# Shaping a nanobody against an EthD domain

A lysine stands on one helix of the target, an EthD domain-containing protein from Hypocreales. Its side chain offers a partner both a positive charge and a long hydrocarbon stem.

Target sequence: MSYVVTVLYPHREGATFDHKYYLDKHMPLVDRHWKPAGLQKWEIVDFDFSADGKAPQFSVAAVLTWKDEESSKAALAGPGGAEIVGDIVKFSSEQPIIIAGRLAATG

Starting nanobody: QVQLQESGGGLVQAGGSLRLSCAVSGSISSIYLNGWYRQAPGKQREFVASIFSDGSTVYRDSVKGRFTISRDNAKNTVYLQMNSLKPEDTAVYYCNALALAYSPGDGGGNYWGQGTQVTVSS

Computed backbone of the complex, before any changes:
Amino acid sequence: MSYVVTVLYPHREGATFDHKYYLDKHMPLVDRHWKPAGLQKWEIVDFDFSADGKAPQFSVAAVLTWKDEESSKAALAGPGGAEIVGDIVKFSSEQPIIIAGRLAATG
Amino acid sequence: QVQLQESGGGLVQAGGSLRLSCAVSGSISSIYLNGWYRQAPGKQREFVASIFSDGSTVYRDSVKGRFTISRDNAKNTVYLQMNSLKPEDTAVYYCNALALAYSPGDGGGNYWGQGTQVTVSS
Repeated sequence: MSYVVTVLYPHREGATFDHKYYLDKHMPLVDRHWKPAGLQKWEIVDFDFSADGKAPQFSVAAVLTWKDEESSKAALAGPGGAEIVGDIVKFSSEQPIIIAGRLAATG
Repeated sequence: QVQLQESGGGLVQAGGSLRLSCAVSGSISSIYLNGWYRQAPGKQREFVASIFSDGSTVYRDSVKGRFTISRDNAKNTVYLQMNSLKPEDTAVYYCNALALAYSPGDGGGNYWGQGTQVTVSS
């Protein structure tokens, strides 16, 4: 059963996010470690709209679809996980919020 | 900054048990993953077990059913209970913590202890 890990980078005044580094360096690092470990796809969302008329609460999301929960947790716990999480400081001033769950439905 | 101190290693006969402890201090509220790794002479360091902040655990296949990782939040201590030990388990065991740290030069919040020797005799 597919398992989806969503990484949310908070938006706030003064926050920085280096999109070029993220796509040119960080995501290839993710591919190298996690695609072989069961990561099926990743999708990056750059938020630019909030229905309440305010700045979005988050600036960027990474949506990571894994083969199953076991694979996702094993990959995050392994040495690739330490390297990938340790790389976040190079592109984001903000600590991400990480939430995850099973893919319950598609339409 | 996080500091890790392992203890509990030693010499044990095959089939025996040991309990490793890892005392965690410093900025511990940002830690989301604690783990144990091991390194035998002439081999690469390998994953053993991890525990997430929600209590879920991951184990290397070769230790499943024999090893148990746990965490005592009141004591800020991570444990590795090792049962049914085999000579192949002989290694230096390292405690690890991953934190969502936000500091330049912090290495991204990846912290290691100094290691504790476990020797399993046949």

Every structure and change in binding described here comes from computation rather than experiment. All edits are in the nanobody, whose residues are numbered sequentially, not by an antibody scheme. The starting design has no reliably predicted placement on the target.

## The CDR1 and CDR3 loops

Trial 1 makes L33I in CDR1, where the leucine has no dependable contacts. Predicted affinity is essentially unchanged. Moving the side chain's branch point leaves the placement uncertain, and Leu33 stays.

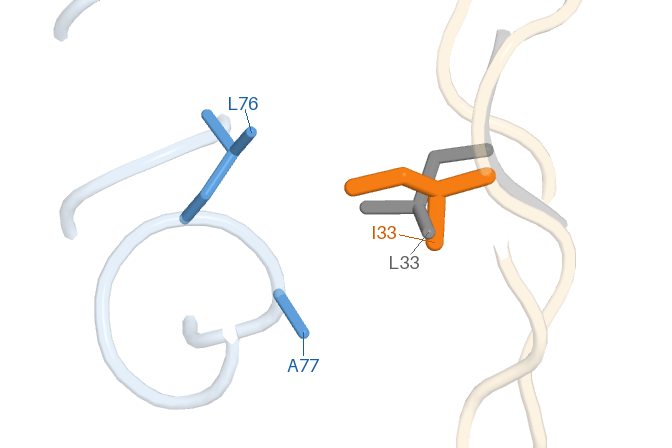
L33I near target Leu76 and Ala77, with the old side chain in gray, the new in orange and target residues in blue. Each close-up shows one of several predicted models, with close polar atoms joined by dashes; only those that persist from model to model count as bonds in the text.

Trial 2 tries L100F in CDR3, also without known contacts. The edit is computed to be neutral. The aromatic ring brings no settled pose and is dropped.

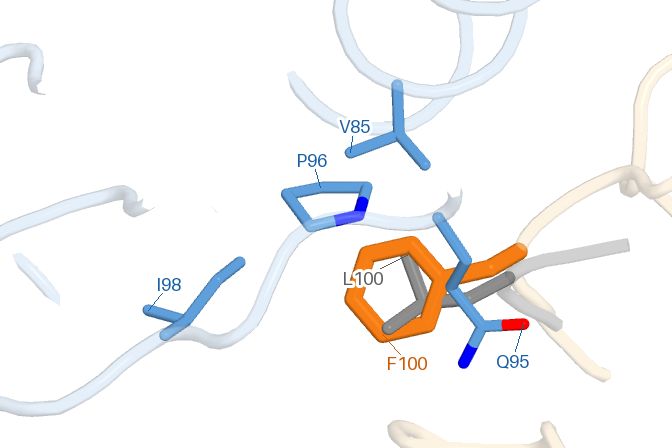
L100F beside target Val85, Gln95, Pro96 and Ile98.

Trial 3 combines Y32N in CDR1 with G108I in CDR3, neither of which has an established partner. Predicted affinity stays level. The nanobody still lacks a definite position, so both edits are set aside.

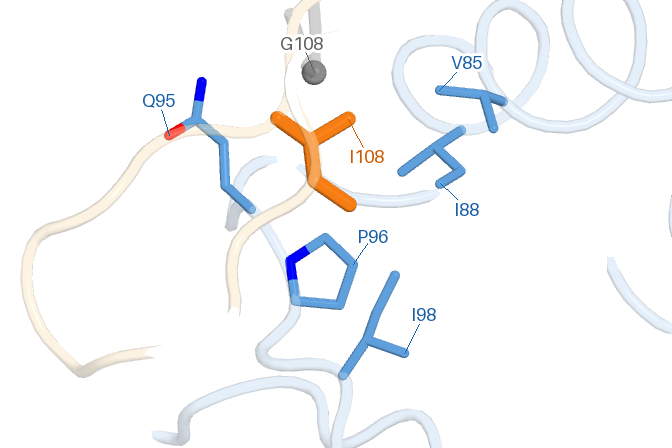
G108I near target Val85, Ile88, Gln95, Pro96 and Ile98, with the old binder overlaid on the new pose.

Trial 4 replaces the same unplaced tyrosine through Y32Q. The computed effect is negligible. This longer amide also leaves the pose unresolved.

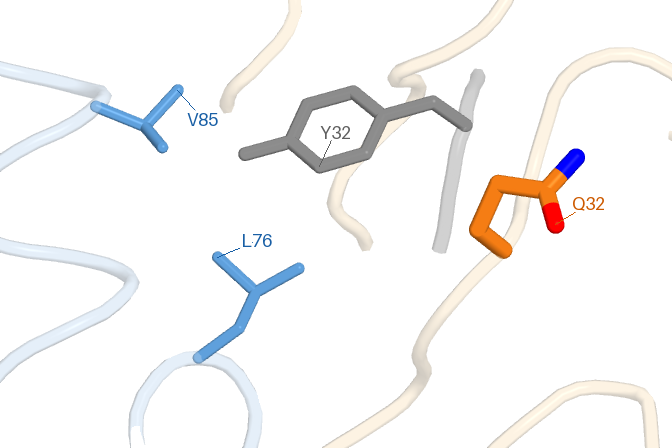
Y32Q with target Leu76 and Val85.

Trial 5, Y102F, removes the hydroxyl from a CDR3 tyrosine with no assignable contacts. Predicted binding hardly moves. No trustworthy pose emerges, and the starting sequence stands.

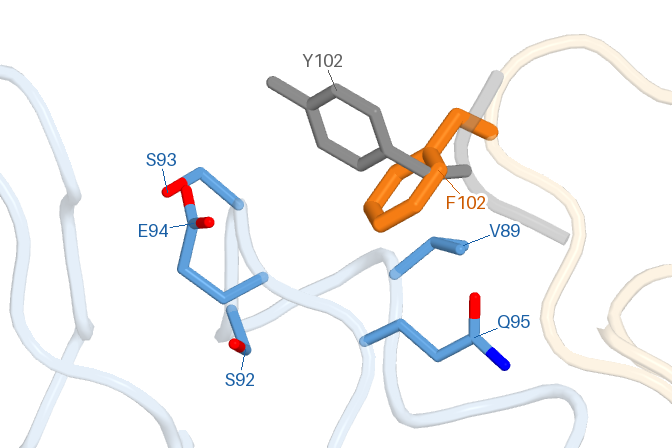
Y102F near target Val89, Ser92, Ser93, Glu94 and Gln95.

Trial 6 makes Y32L, again at the tyrosine with no defined partner. Predicted affinity is far higher, and this becomes the best design so far. The nanobody now adopts a definite pose, with Leu32 against target Val85. A medium-sized nonpolar side chain probably suits this hydrophobic spot better than the bulky tyrosine or either polar amide.

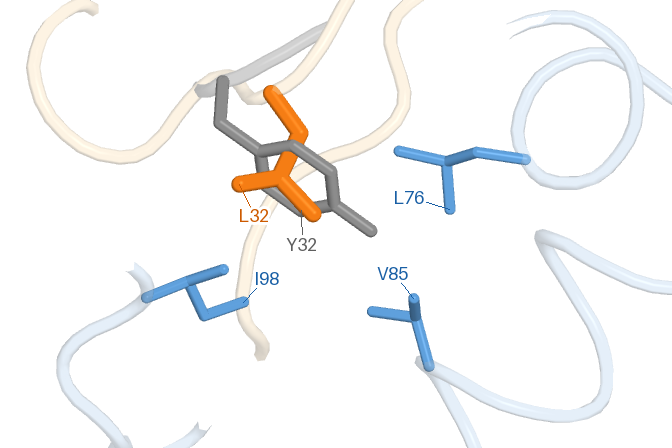
Y32L with target Leu76, Val85 and Ile98.

## CDR2 and its neighboring loops

Trial 7 makes V58D in the Leu32 design, changing a CDR2 valine that rests on target Lys73, Ala74 and Ala77. The edit is computed to be strongly unfavorable. The pose becomes unreliable. Despite the nearby lysine, a carboxylate is probably costly to bury against two alanines.

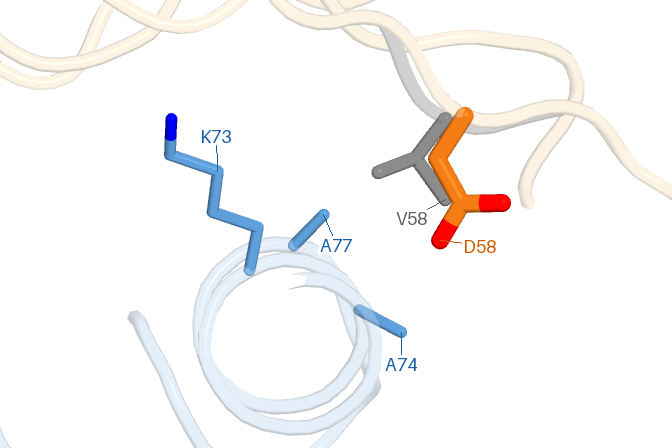
V58D near target Lys73, Ala74 and Ala77, with the variant overlaid on the earlier pose.

Trial 8, F52H, alters the CDR2 ring lying against target Lys73 and Leu76. Predicted affinity is much lower. The nanobody docks differently, with His52 touching target Ala77 and Ala82 and hydrogen bonding to the Ala82 backbone. The smaller, more polar ring seems a poor cover for the leucine and the lysine's stem.

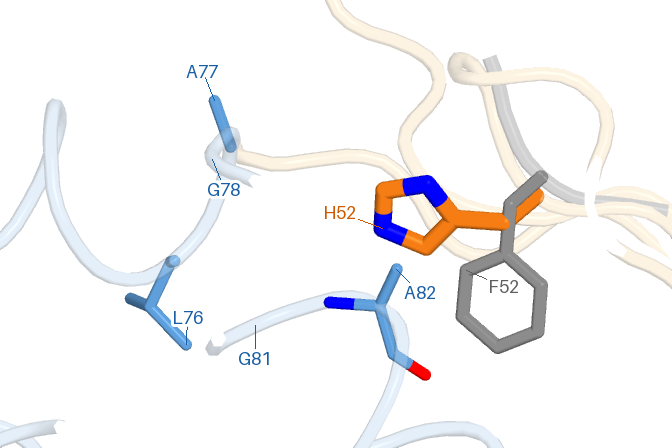
F52H near target Leu76, Ala77, Gly78, Gly81 and Ala82, with the old binder overlaid on the new pose.

Trial 9 pairs S56H with L98D. Ser56 hydrogen bonds to target Lys73, while Leu98 in CDR3 nestles among target Leu76, Ala82 and Val85. Together the edits are computed to be highly unfavorable. No dependable pose remains. A charge in that nonpolar patch is a plausible cause, but the histidine may share the blame.

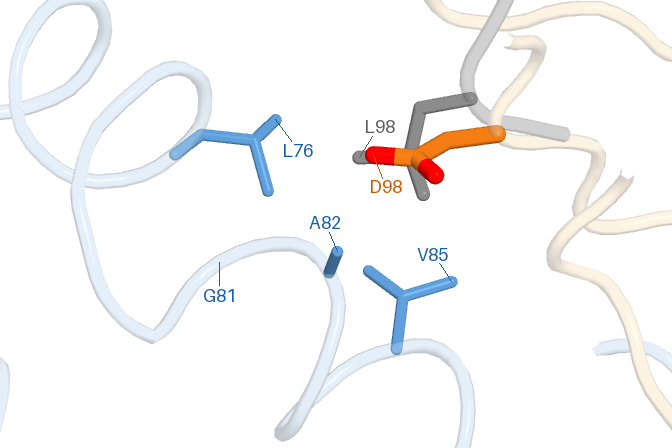
L98D among target Leu76, Gly81, Ala82 and Val85.

Trial 10 combines S50N and S56I. Ser50 only grazes target Ala77, and Ser56 supplies the hydrogen bond to Lys73. Predicted affinity falls sharply. The placement is again uncertain. Isoleucine cannot make that bond and asparagine may crowd the helix, though their effects cannot be separated.

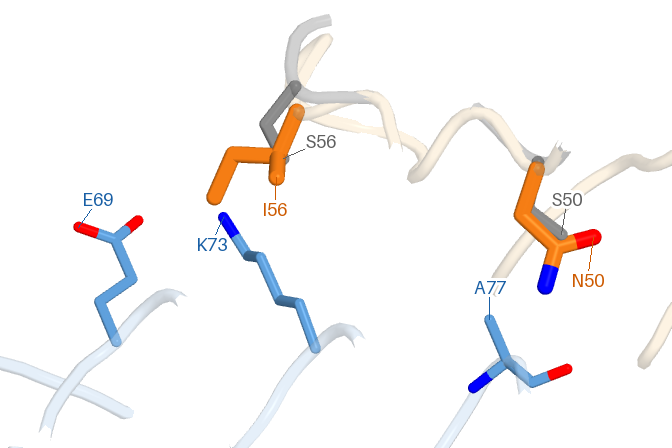
S50N and S56I near target Glu69, Lys73 and Ala77, with the variant overlaid on the earlier pose.

Trial 11, D54E, lengthens a CDR2 acid that forms a salt bridge with target Lys73 while lying close to the like charge of Glu69. The result is computed to be unfavorable. Glu54 keeps both relationships, so the contacts do not explain the loss.

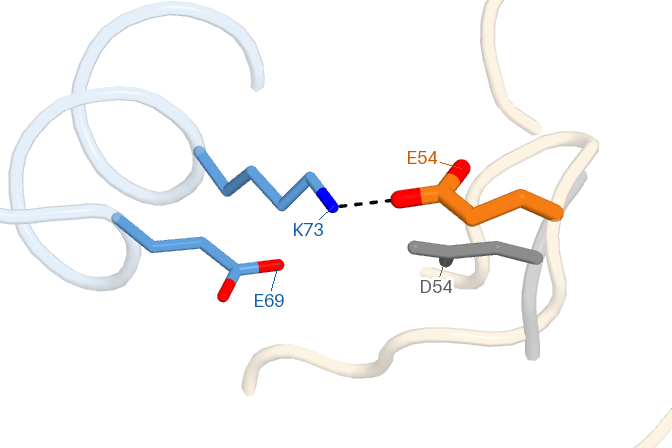
D54E with target Glu69 and Lys73.

Trial 12 makes L32F and S56N, changing the residues that meet target Val85 and Lys73, respectively. Predicted affinity is lower. Phe32 leans on target Leu76 instead, and Asn56 scarcely reaches the lysine. The nanobody's framework gains contacts with target Gly78 and Pro79, but its Val58 leaves Lys73 and its Leu98 leaves Leu76. Either larger side chain could be nudging the interface out of register.

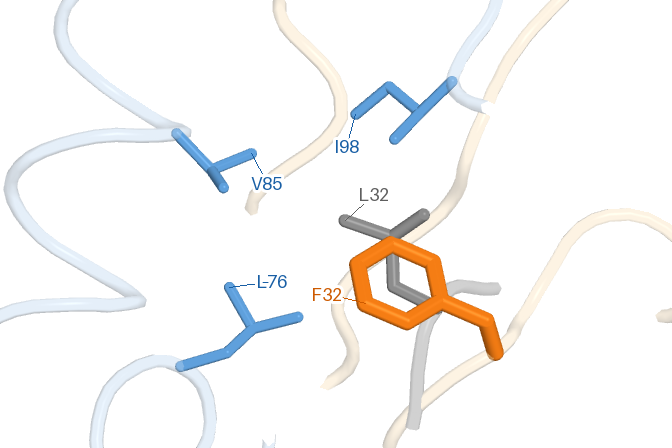
L32F with target Leu76, Val85 and Ile98.

## CDR3 and CDR2 across the helical face

Trial 13 tests L98R, replacing the leucine that contacts target Leu76, Ala82 and Val85. This edit is computed to be unfavorable. Arg98 still touches Ala82 and Val85 and hydrogen bonds to the backbone of Leu76 and Ala77, while the nanobody's Leu32 gains contact with Leu76. Those bonds probably do not repay the cost of burying a charge, and the design with Y32L alone remains the best so far.

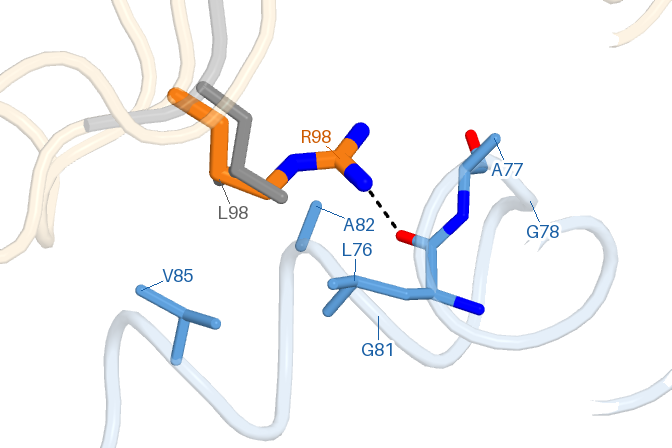
L98R among target Leu76, Ala77, Gly78, Gly81, Ala82 and Val85.

Trial 14 introduces A101P in CDR3, where the alanine's backbone hydrogen bonds to target Gln95. Predicted affinity is higher, and the edit is carried forward. Pro101 keeps the bond and adds packing against target Val85, Gly86 and Val89. Its ring likely fills nonpolar space and may also stiffen the loop.

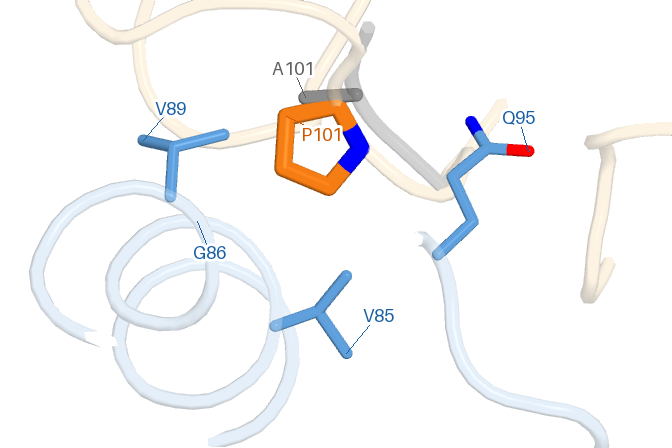
A101P with target Val85, Gly86, Val89 and Gln95.

Trial 15 makes S103R in the Leu32, Pro101 design, at a serine that just brushes target Val89. The edit is computed to be neutral and is not kept. Arg103 makes equally little contact, although the nanobody's Ser56 now packs against Lys73. Position 103 probably faces mostly solvent.

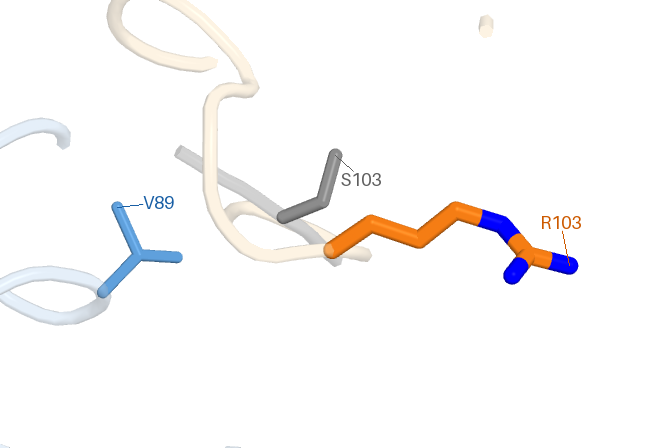
S103R beside target Val89.

Trial 16, F52Q, replaces the ring that covers target Lys73 and Leu76. The computed effect is strongly unfavorable. The pose changes, taking Gln52 to target Ala82 and Gly86. As with histidine, a more polar side chain appears unable to hold CDR2 in place.

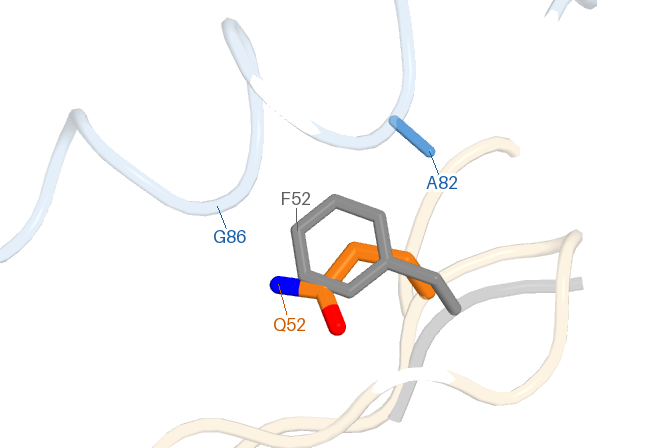
F52Q near target Ala82 and Gly86, with the old binder overlaid on the new pose.

Trial 17 tries P104F at a CDR3 proline in glancing contact with target Val89. Predicted affinity is about the same, so Pro104 stays. Phe104 packs on Val89, but the nanobody's Leu100 loses a backbone hydrogen bond to target Gln95, and Pro101 trades Val85 for Ile88. The gains and losses may simply cancel.

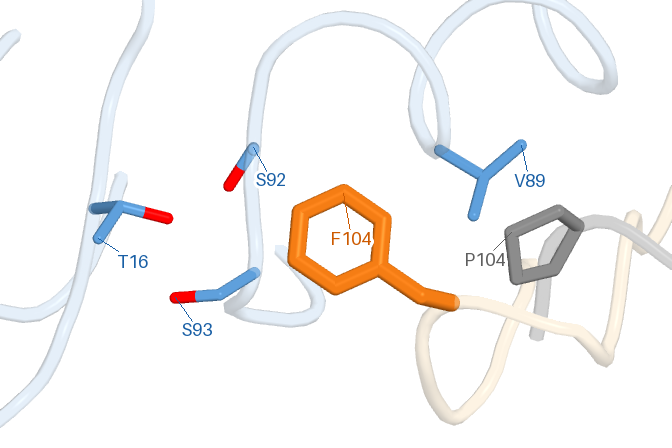
P104F near target Thr16, Val89, Ser92 and Ser93, with the old binder overlaid on the new pose.

Trial 18 joins F52Y and D54N, altering the ring on target Lys73 and Leu76 and the acid paired with Lys73. Predicted affinity is far lower. Tyr52 keeps its packing and adds a hydrogen bond to the Lys73 backbone, but Asn54 has no stable partner. The nanobody's Leu32 and Pro101 both leave target Val85, and Leu100 loses its bond to Gln95. The missing salt bridge is a likely contributor, although the added hydroxyl cannot be ruled out.

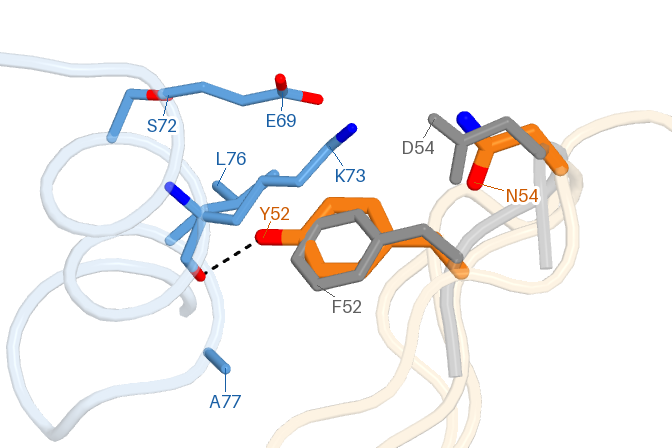
F52Y and D54N with target Glu69, Ser72, Lys73, Leu76 and Ala77.

Trial 19 combines V58L and G109T. In the best design so far, Val58 lies against target Lys73 and Ala74, while Gly109 in CDR3 hardly reaches target Gly86. The pair is computed to be favorable, and both edits are kept. Leu58 retains the valine's partners, and Thr109 packs on Val85 and Gly86 and hydrogen bonds to the Gly86 backbone. Pro101 shifts from Val85 to Ile88, Leu98 leaves target Gly81, and Leu100 gives up its bond to Gln95. The threonine's new contacts offer a plausible explanation, but neither edit is tested alone.

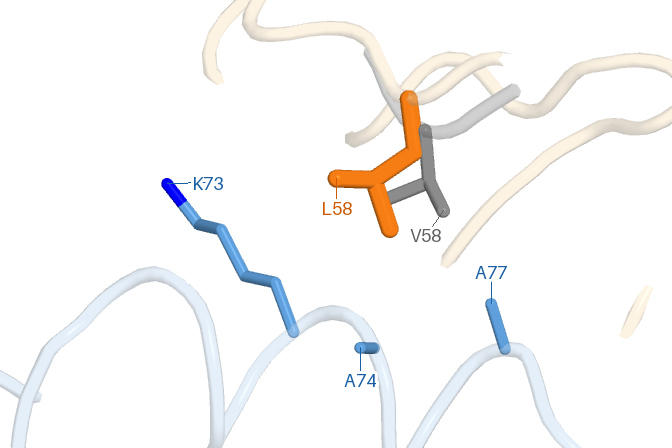
V58L with target Lys73, Ala74 and Ala77.

## The assembled interface

The best design overall carries Y32L, V58L, A101P and G109T. Its modelled interface is confident, and its predicted affinity is far higher than that of the starting nanobody.

Final sequence: QVQLQESGGGLVQAGGSLRLSCAVSGSISSILLNGWYRQAPGKQREFVASIFSDGSTLYRDSVKGRFTISRDNAKNTVYLQMNSLKPEDTAVYYCNALALPYSPGDGGTNYWGQGTQVTVSS

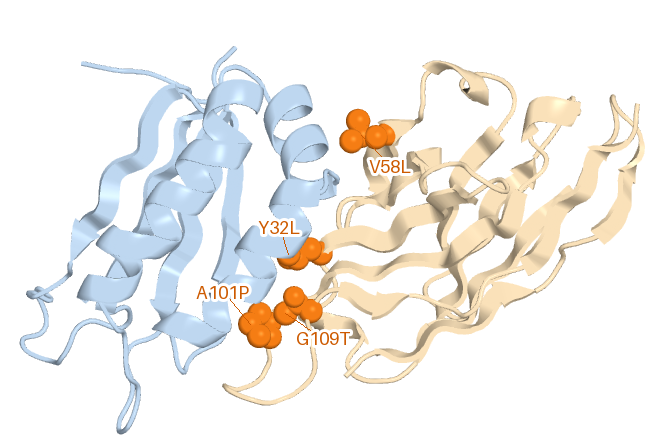
The final complex, with the target in pale blue, the nanobody in pale orange and side chains that differ from the start as orange spheres.

## What this target wants

The predictions favor moderately sized nonpolar side chains over the target's helical face. The nanobody's Leu32 meets Val85, its Leu33 covers Leu76 and Ala77, and its Leu98 sits among Leu76, Ala82 and Val85. Further along, proline at position 101 fits against target Ile88 and Val89 while bonding through its backbone to Gln95, and Leu100 lies on target Gln95, Pro96 and Ile98.

Around target Lys73, the predictions favor serving both stem and charge: phenylalanine at nanobody position 52 and an aliphatic residue at 58 for packing, with aspartate at 54 and serine at 56 for polar contact. Threonine at 109, favored together with Leu58, reaches the target backbone at Gly86.

The predictions argue against charge at positions 58 and 98, histidine or glutamine at 52, a longer acid at 54, and tyrosine or an amide at 32. Larger residues at 103 and 104 bring no computed gain. An extra hydrogen bond is no guarantee either, particularly when it displaces nonpolar packing.